Antibody variants against the bacterial ribonuclease VapC

Target, VapC (residues written without a prefix): MAAIYLDSSAIVKLAVREPESDALRRYLRTRRPRVSSALARTEVMRALLHQGEPARKAGRRVLANLDLLRVDNRVLDLAGGLLPFELRTLDAIHLATAQRLGVDLGRLCTYDERMRDAAEALGLVVIAPC

Starting antibody Fv (heavy chain H: and light chain L:, each numbered sequentially): VH: QVQLQESGPGLVKPSETLSLTCTVSGFSLGLQLVHWVRQAPGKGLEWLGVINTRGTTQYNTPFTSRLTISVDTSKNQFSLKLSSVTAADTAVYYCARQHPGPLLHWGQGTLVTVSS VL: EIVLTQSPDFQSVTPKEKVTITCRASQSIFDQLHWYQQKPDQSPKLLIKSAKKLESGIPSRFSGSGSGTDFTLTINSLEAEDAATYYCQQVYEKPWTFGQGTKLEIK

The predicted pose of the binder on its target:
């Protein structure tokens, strides 16, 4: 019922094997819908660029199974005002996108500590299965 | 510098309503999350509920029928009302600010005694 | 709701010794556990966040470990000022809950 929002750090762990991948897959097994930003199309593929075609194909498959939300002007304006000052632009867009889900958002999944801190300060519920 | 201070009557009669105010200063823009936690004398910490700056609340289950948490953003004040009190509600009451995830900033607490 | 059980309830300890306090959750809470210190007549004070992260300004003799259901707070060389009650808290799901507390006294 409640959506789980995955940032690109979480999505990459579904495409290639990393230490947290098994725990993340177990956590997600019964959880729907799975949501991210349209930015993930770029971020994930760039993160996999040097890993060869099997990894990039896996990345495309994972992205195809997510509901990717558009980056519109309202998301961009919201993201531009998020704290802390050190929050990177793309991370801010993810958080603004997650925040726009309102009551439909269950948990936000990220392995980036700056994004975790910012999300928690906004009152979002954060998880990083490991 | 973030500061929280609880205030209100220290004595409340049984069956009446306990009413407390938490005044918050030293933080800036954006969503704030303020929690209420109490501690009966000699006992542990008990989470009562949370409110954000928009007035959205969640309460601990045993208190859903008696507890009201509210906010007045123009005064930077968060309020707690607990109705139909008994001696079991005697405790030190704290307000605490969540930042980012843990309860980082705590008021000094105020003792409320429920007695005839 | 998620129950946190601390052990021991009480411990009398000698300065300079290593102290270990445990917190066990009734279900997995991943790393969403915080540790607080409360000295007599004071408000709780955050020590460790997210199971392992030392809060700014807290002495390095404090550390946290664990994930899932079993968590540990360690004080590597106890100081007299560490006499206090210690609480774990889960923030994995509401209602948020605390452990029952562990009181440390100096021998």
């Amino acid at each position: 019922m409640a959506a789980i929002y995955l940032d690109s750090s979480a999505i990459v762990k579904l495409a290639v094997r990393e230490p947290e991948s098994d725990a993340l897959r177990r956590y997600l097994r019964t959880r729907r819908p799975r949501v991210s930003s349209a930015l993930a199309r770029t971020e994930v593929m760039r993160a996999l660029l040097h890993q060869g075609e099997p990894a990039r194909k896996a990345g495309r498959r994972v992205l195809a199974n997510l509901d990717l939300l558009r980056v519109d002007n309202r998301v961009l304006d919201l993201a531009g005002g998020l704290l802390p000052f050190e929050l990177r632009t793309l991370d801010a867009i993810h958080l603004a996108t997650a925040q726009r889900l309102g009551v439909d958002l269950g948990r936000l999944c990220t392995y980036d500590e700056r994004m975790r801190d910012a999300a928690e300060a906004l009152g979002l519920v954060v998880i990083a299965p490991c | 510098q973030v500061q929280l201070q609880e205030s209100g009557p220290g004595l409340v009669k049984p069956s009446e309503t306990l009413s407390l105010t938490c005044t918050v200063s030293g933080f800036s823009l954006g969503l704030q999350l303020v929690h209420w936690v109490r501690q009966a004398p000699g006992k542990g910490l008990e989470w009562l509920g949370v409110i954000n700056t928009r007035g959205t609340t969640q309460y601990n289950t045993p208190f859903t029928s008696r507890l009201t948490i509210s906010v007045d953003t123009s005064k930077n004040q968060f309020s707690l009302k607990l109705s139909s009190v008994t001696a079991a509600d005697t405790a030190v009451y704290y307000c605490a600010r969540q930042h980012p995830g843990p309860l980082l900033h705590w008021g000094q607490g105020t003792l409320v005694t429920v007695s005839s | 709701e998620i129950v946190l059980t601390q052990s021991p309830d009480f411990q009398s300890v000698t300065p300079k010794e290593k102290v270990t306090i445990t917190c066990r959750a009734s279900q997995s809470i991943f790393d969403q556990l915080h540790w607080y210190q409360q000295k007599p007549d004071q408000s709780p004070k955050l020590l460790i966040k997210s199971a392992k992260k030392l809060e700014s300004g807290i002495p390095s003799r404090f550390s946290g470990s664990g994930s899932g259901t079993d968590f540990t707070l360690t004080i590597n060389s106890l100081e007299a000022e560490d006499a206090a009650t210690y609480y774990c808290q889960q923030v994995y799901e509401k209602p948020w809950t605390f452990g029952q507390g562990t009181k440390l006294e100096i021998k």

All structures and outcomes here are computed rather than measured, so they are plausible but untested predictions.

1. Is this binder improved by L:Q32N? In CDR-L1, L:Q32 hydrogen-bonds to the backbone of the target's strand residue V126. Prediction: It appears so, and this mutant becomes the incumbent. L:N32 keeps the bond, while H:P100 in CDR-H3 gains a backbone-to-backbone hydrogen bond with A121. Asparagine carries the same amide on a shorter side chain, which may let the antibody settle closer to the target.

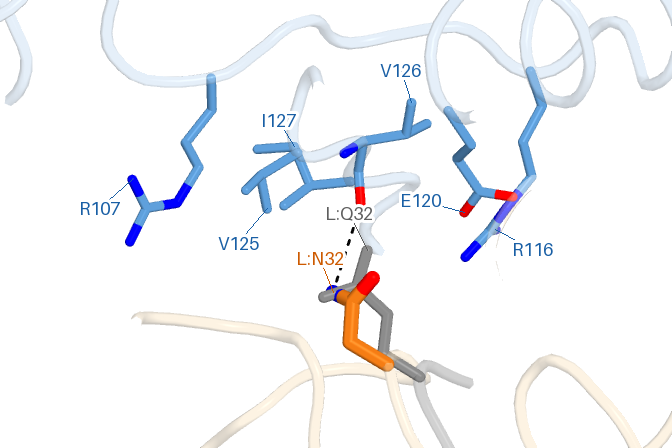
L:Q32N near V125, V126 and I127, with the old side chain in gray, the new one in orange and target residues in blue. In every panel, a dashed line is a polar contact in that particular model; only those that persist from model to model count as bonds in the text.

2. Does H:G30Q/H:L31I/L:E93S make this binder stickier to the target? In the incumbent's CDR-H1, H:G30 only grazes L83 and H:L31 has no consistent contact. L:E93 in CDR-L3 brushes R107. Prediction: Yes, stickier, and all three replacements are carried forward. H:Q30 rests against P84 in a target loop, while H:I31 and L:S93 are as peripheral as their predecessors. Giving H:30 a side chain that reaches the loop is a plausible source of the gain, although the mutant does not isolate it.

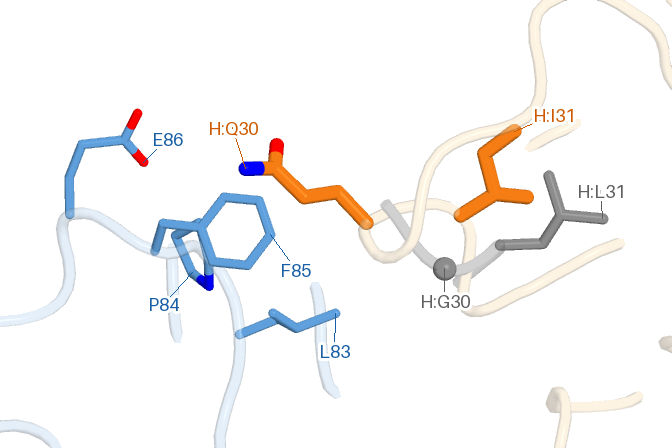
H:G30Q/H:L31I beside target residues L83, P84, F85 and E86.

3. True or false: H:L29Y/H:G101R strengthens binding to the target. H:L29 in CDR-H1 lies against F85, and H:G101 in CDR-H3 just reaches E120. Prediction: False; binding gets much weaker, and the incumbent stays. The mutant cannot be placed reliably on the target, so its contacts are unknown. Arginine may crowd a loop that needs glycine's small size and flexibility, or tyrosine may fit poorly beside F85.

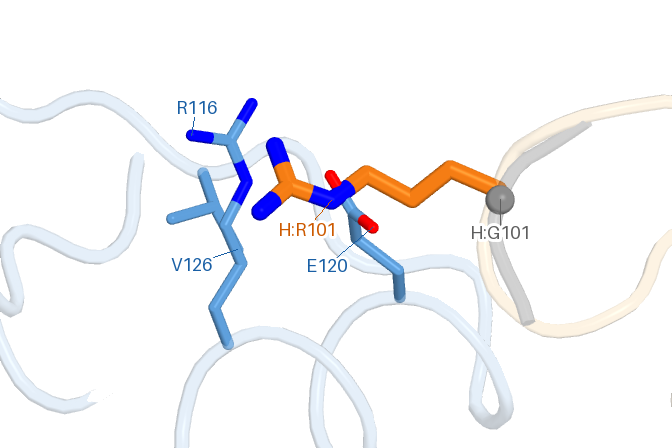
H:G101R overlaid on the earlier design's pose, with R116, E120 and V126.

4. Weaker or stronger: the binder with H:R54I/H:P100F/H:G101R? H:R54 in CDR-H2 skims L78. H:P100 sits against the helical residues D117 and A121, bonding to the latter's backbone, and H:G101 lightly touches E120. Prediction: Far weaker, so the replacements are dropped. No dependable binding arrangement emerges. Two bulky neighbors in place of proline and glycine could well spoil the fit of CDR-H3 against the helix, though the CDR-H2 change may also contribute.

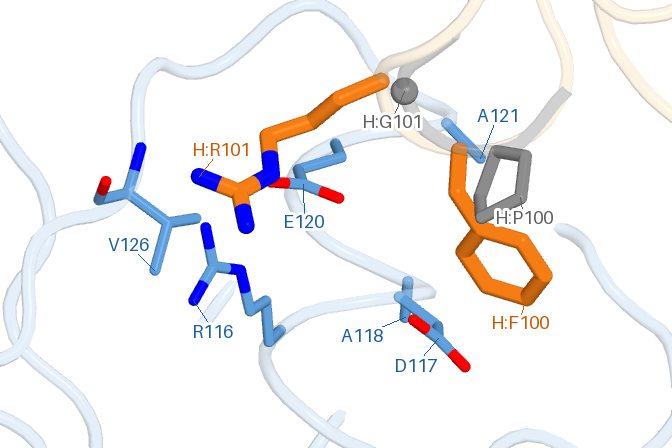
H:P100F/H:G101R superimposed on the earlier design's pose, near D117, E120 and A121.

5. Is H:L29R/H:P100N/L:V91I harmful or helpful? H:L29 contacts F85, H:P100 meets D117 and A121, and L:V91 in CDR-L3 grazes V125. Prediction: Very harmful, apparently, and the incumbent is retained. The antibody's position on the target becomes uncertain. Two nonpolar packing residues turn charged or polar together, which could loosen the hold on both the loop and the helix, but no single replacement can be blamed.

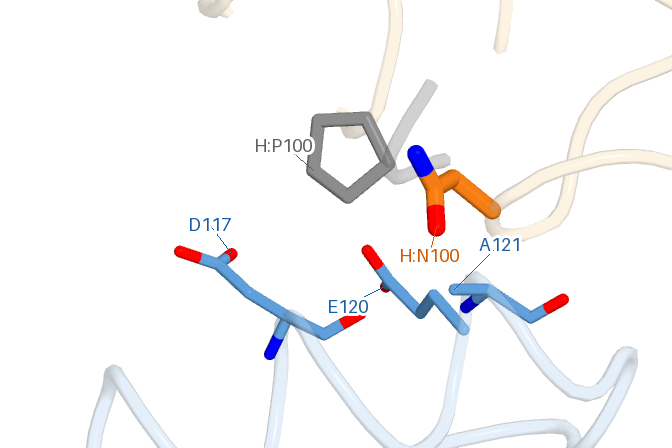
H:P100N with the target's D117, E120 and A121.

6. Does H:P100K make this antibody a weaker binder of the target? The proline nestles against D117 and A121 and shares a backbone hydrogen bond with A121. Prediction: Yes, much weaker, and proline stays. This replacement alone leaves the model without a convincing complex. Lysine might seem a good partner for the acidic D117 and E120, but the site probably depends more on proline's compact ring and the restraint it puts on the loop.

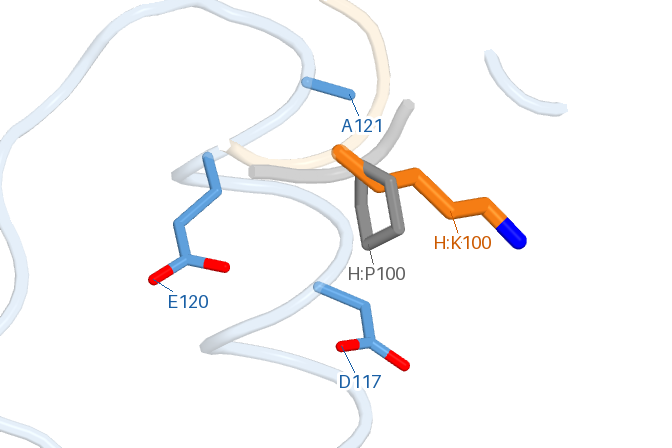
H:P100K next to D117, E120 and A121.

7. Is this binder improved by L:V91L/L:Y92F? In CDR-L3, L:V91 has only glancing contact with V125, whereas L:Y92 lies against R107 and I127 and hydrogen-bonds to R107 through its own backbone. Prediction: It appears not; binding worsens sharply, and neither replacement is kept. L:L91 remains marginal, and L:F92 preserves the packing but loses the bond. Elsewhere, H:L33 settles against L122 while H:P100 loses its packing on A121. Since the lost bond comes from the backbone, the missing hydroxyl does not directly explain it; one or both replacements may shift how the antibody sits.

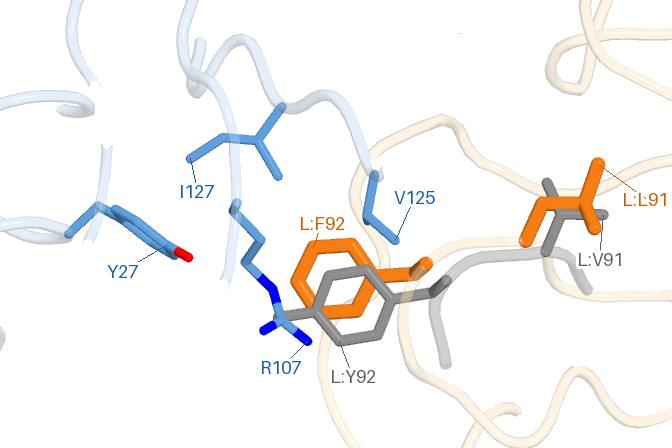
L:V91L/L:Y92F among Y27, R107, V125 and I127.

8. Does L:N32Q make this binder stickier to the target? L:N32 hydrogen-bonds to the V126 backbone, and the replacement restores the starting residue. Prediction: No, less sticky, so asparagine remains. Glutamine makes the same bond, and L:S50 in CDR-L2 even gains one to R116. The result agrees with the first mutant and suggests that the fit of the shorter amide matters more than an added hydrogen bond.

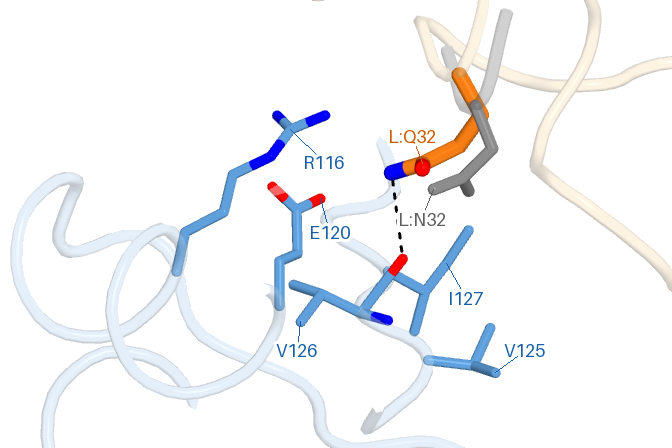
L:N32Q alongside R116, E120 and V126.

9. True or false: H:L29P/H:R54K strengthens binding to the target. H:L29 leans on F85, while H:R54 is at the edge of contact with L78. Prediction: True, binding improves, and this mutant is the new incumbent. H:P29 still packs against F85, and H:K54 has no lasting contact. These contacts do not explain the gain. Proline may steady CDR-H1 while offering a nonpolar surface to the aromatic ring, but its effect cannot be separated from that of the lysine.

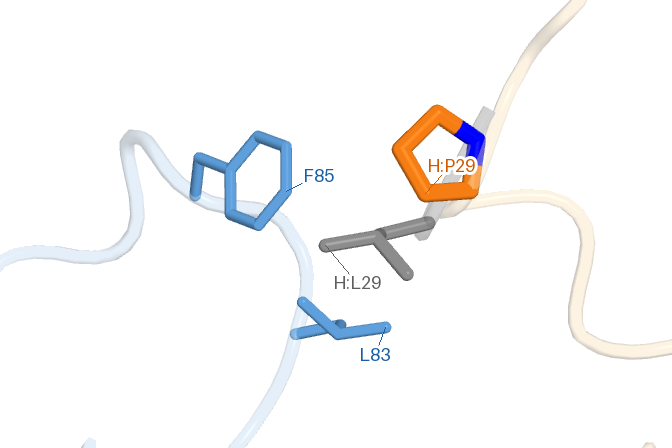
H:L29P beside L83 and F85.

10. Weaker or stronger: the binder with L:F30W/L:Y92H? L:F30 in CDR-L1 covers a patch formed by Y27, I127 and P129. L:Y92 packs against R107 and I127, with its backbone bonded to R107. Prediction: Weaker by a wide margin, leaving the incumbent in place. L:W30 touches the same patch. L:H92 keeps its R107 contacts and adds a hydrogen bond there, but loses I127. New hydrogen bonds also join L:N32 to R116 and L:S93 to R107. These polar gains seem unable to offset the lost nonpolar packing, a poorer fit of the larger tryptophan, or both.

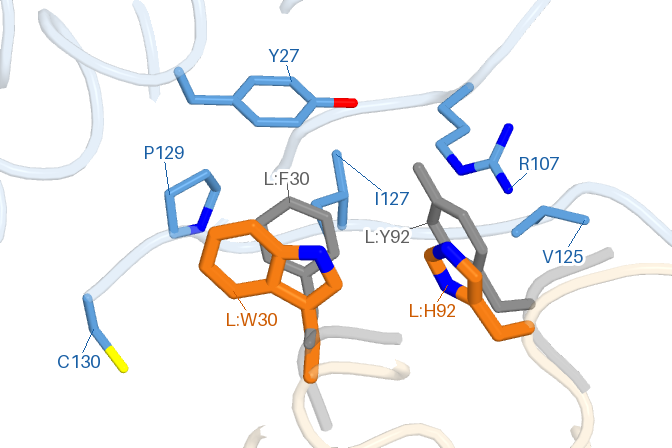
L:F30W/L:Y92H with Y27, R107, I127 and P129.

11. Is H:Q30G/H:L104A/L:N32Q harmful or helpful? In the incumbent, H:Q30 now lies against both P84 and F85 and hydrogen-bonds to the F85 backbone. H:L104 in CDR-H3 makes no regular target contact, and L:N32 bonds to the V126 backbone. Prediction: Strongly harmful, apparently, and the mutant is set aside. H:G30 merely brushes L83, H:A104 stays out of steady contact, and L:Q32 keeps the V126 bond, again accompanied by a bond from L:S50 to R116. Losing the grip on the target loop probably compounds the cost already seen for L:N32Q. Alanine might also weaken support for CDR-H3.

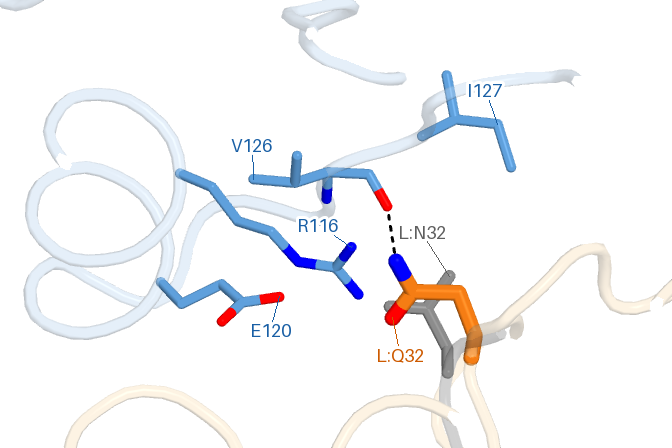
L:N32Q near R116, E120, V126 and I127.

12. Does H:L33I/L:F30W make this antibody a weaker binder of the target? H:L33 in CDR-H1 skims the stretch from E120 to G123, and L:F30 rests on Y27, I127 and P129. Prediction: Yes, weaker, and the incumbent holds. Tryptophan keeps the same partners, H:I33 no longer reaches E120, and the backbone bond between H:P100 and A121 disappears. Either the larger ring or isoleucine's branching near the backbone may nudge the antibody out of position. Both mutants containing L:W30 fare poorly, though neither tests it alone.

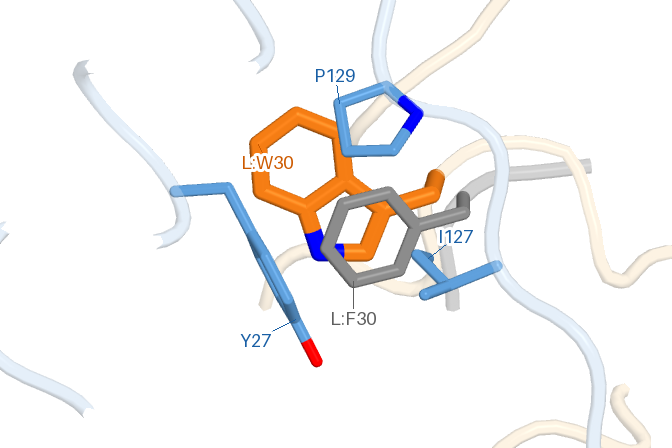
L:F30W with Y27, I127 and P129.

13. Is this binder improved by H:P29Y/H:Q30G? H:P29 sits against F85, while H:Q30 contacts P84 and F85 and bonds to the F85 backbone. Prediction: It appears not; binding worsens, and both replacements are discarded. H:Y29 and H:G30 each make only faint contact with L83. The likely cost is the lost packing and hydrogen bond at this loop, which tyrosine does not restore despite its size.

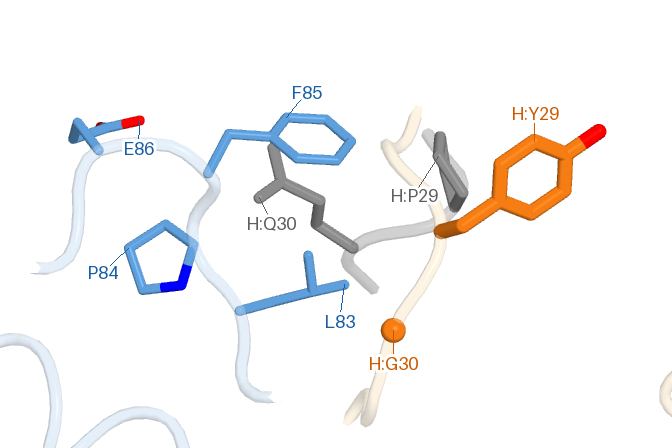
H:P29Y/H:Q30G beside L83, P84, F85 and E86.

14. Does L:Y92M make this binder stickier to the target? The tyrosine lies against R107 and I127, and its backbone hydrogen-bonds to R107. Prediction: No, far less sticky, so tyrosine is kept. The model finds no trustworthy placement from which to read new contacts. Methionine is nonpolar but slender and flexible, and probably cannot substitute for a broad, rigid ring across these strand residues.

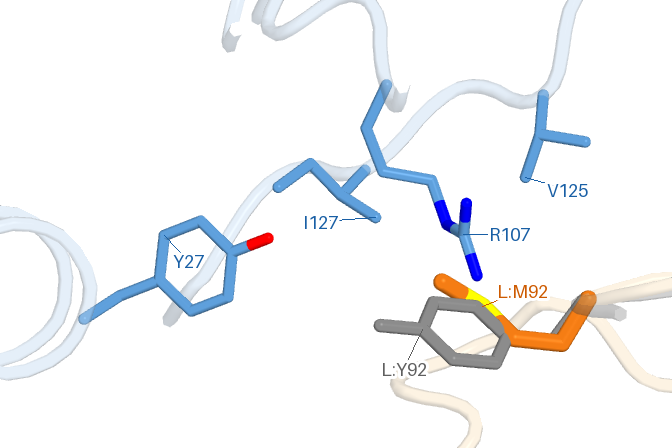
L:Y92M laid over the earlier design's pose, with Y27, R107, V125 and I127.

The best design overall is mutant 9, which carries H:L29P/H:G30Q/H:L31I/H:R54K/L:Q32N/L:E93S. It is predicted to bind far better than the start, with a confidently modelled interface.

Final sequence: VH: QVQLQESGPGLVKPSETLSLTCTVSGFSPQIQLVHWVRQAPGKGLEWLGVINTKGTTQYNTPFTSRLTISVDTSKNQFSLKLSSVTAADTAVYYCARQHPGPLLHWGQGTLVTVSS VL: EIVLTQSPDFQSVTPKEKVTITCRASQSIFDNLHWYQQKPDQSPKLLIKSAKKLESGIPSRFSGSGSGTDFTLTINSLEAEDAATYYCQQVYSKPWTFGQGTKLEIK

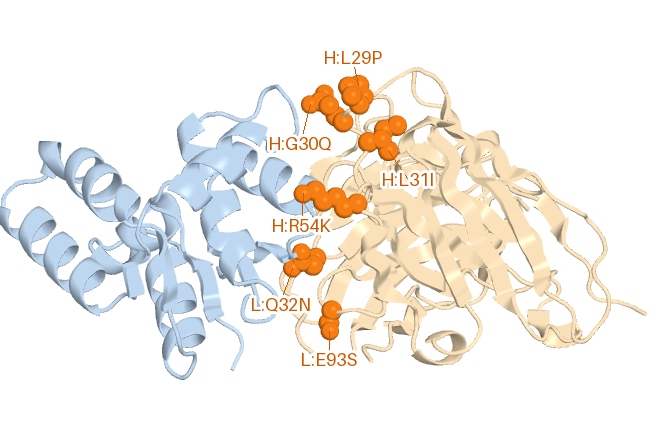
The whole final complex, with the target in pale blue, the binder in pale orange and side chains that differ from the start as orange spheres.

What does VapC want from a binder? Around its strand residues, the predictions favor a short amide at L:32 to bond with the V126 backbone, tyrosine at L:92 against R107 and I127, and phenylalanine at L:30 over Y27, I127 and P129. At the P84 and F85 loop, they favor a compact nonpolar residue such as proline at H:29, with glutamine at H:30 to pack and bond to the target backbone.

At the helix, the predictions favor proline at H:100 against D117 and A121, with glycine retained beside it. H:Q98 bonds to the E120 backbone, and salt bridges join L:D31 to R116 and L:K53 to E113, although L:K53 also lies near the like-charged R116. These three binder positions are never varied, so their importance is untested.

The predictions argue most directly against lysine at H:100, methionine at L:92 and glutamine at L:32. Combined replacements also cast doubt on other substitutes for H:P100 or L:Y92, arginine at H:101, tryptophan at L:30, tyrosine or arginine at H:29, and glycine at H:30. Overall, they favor preserving close packing and loop shape over adding bulk, charge or extra hydrogen bonds.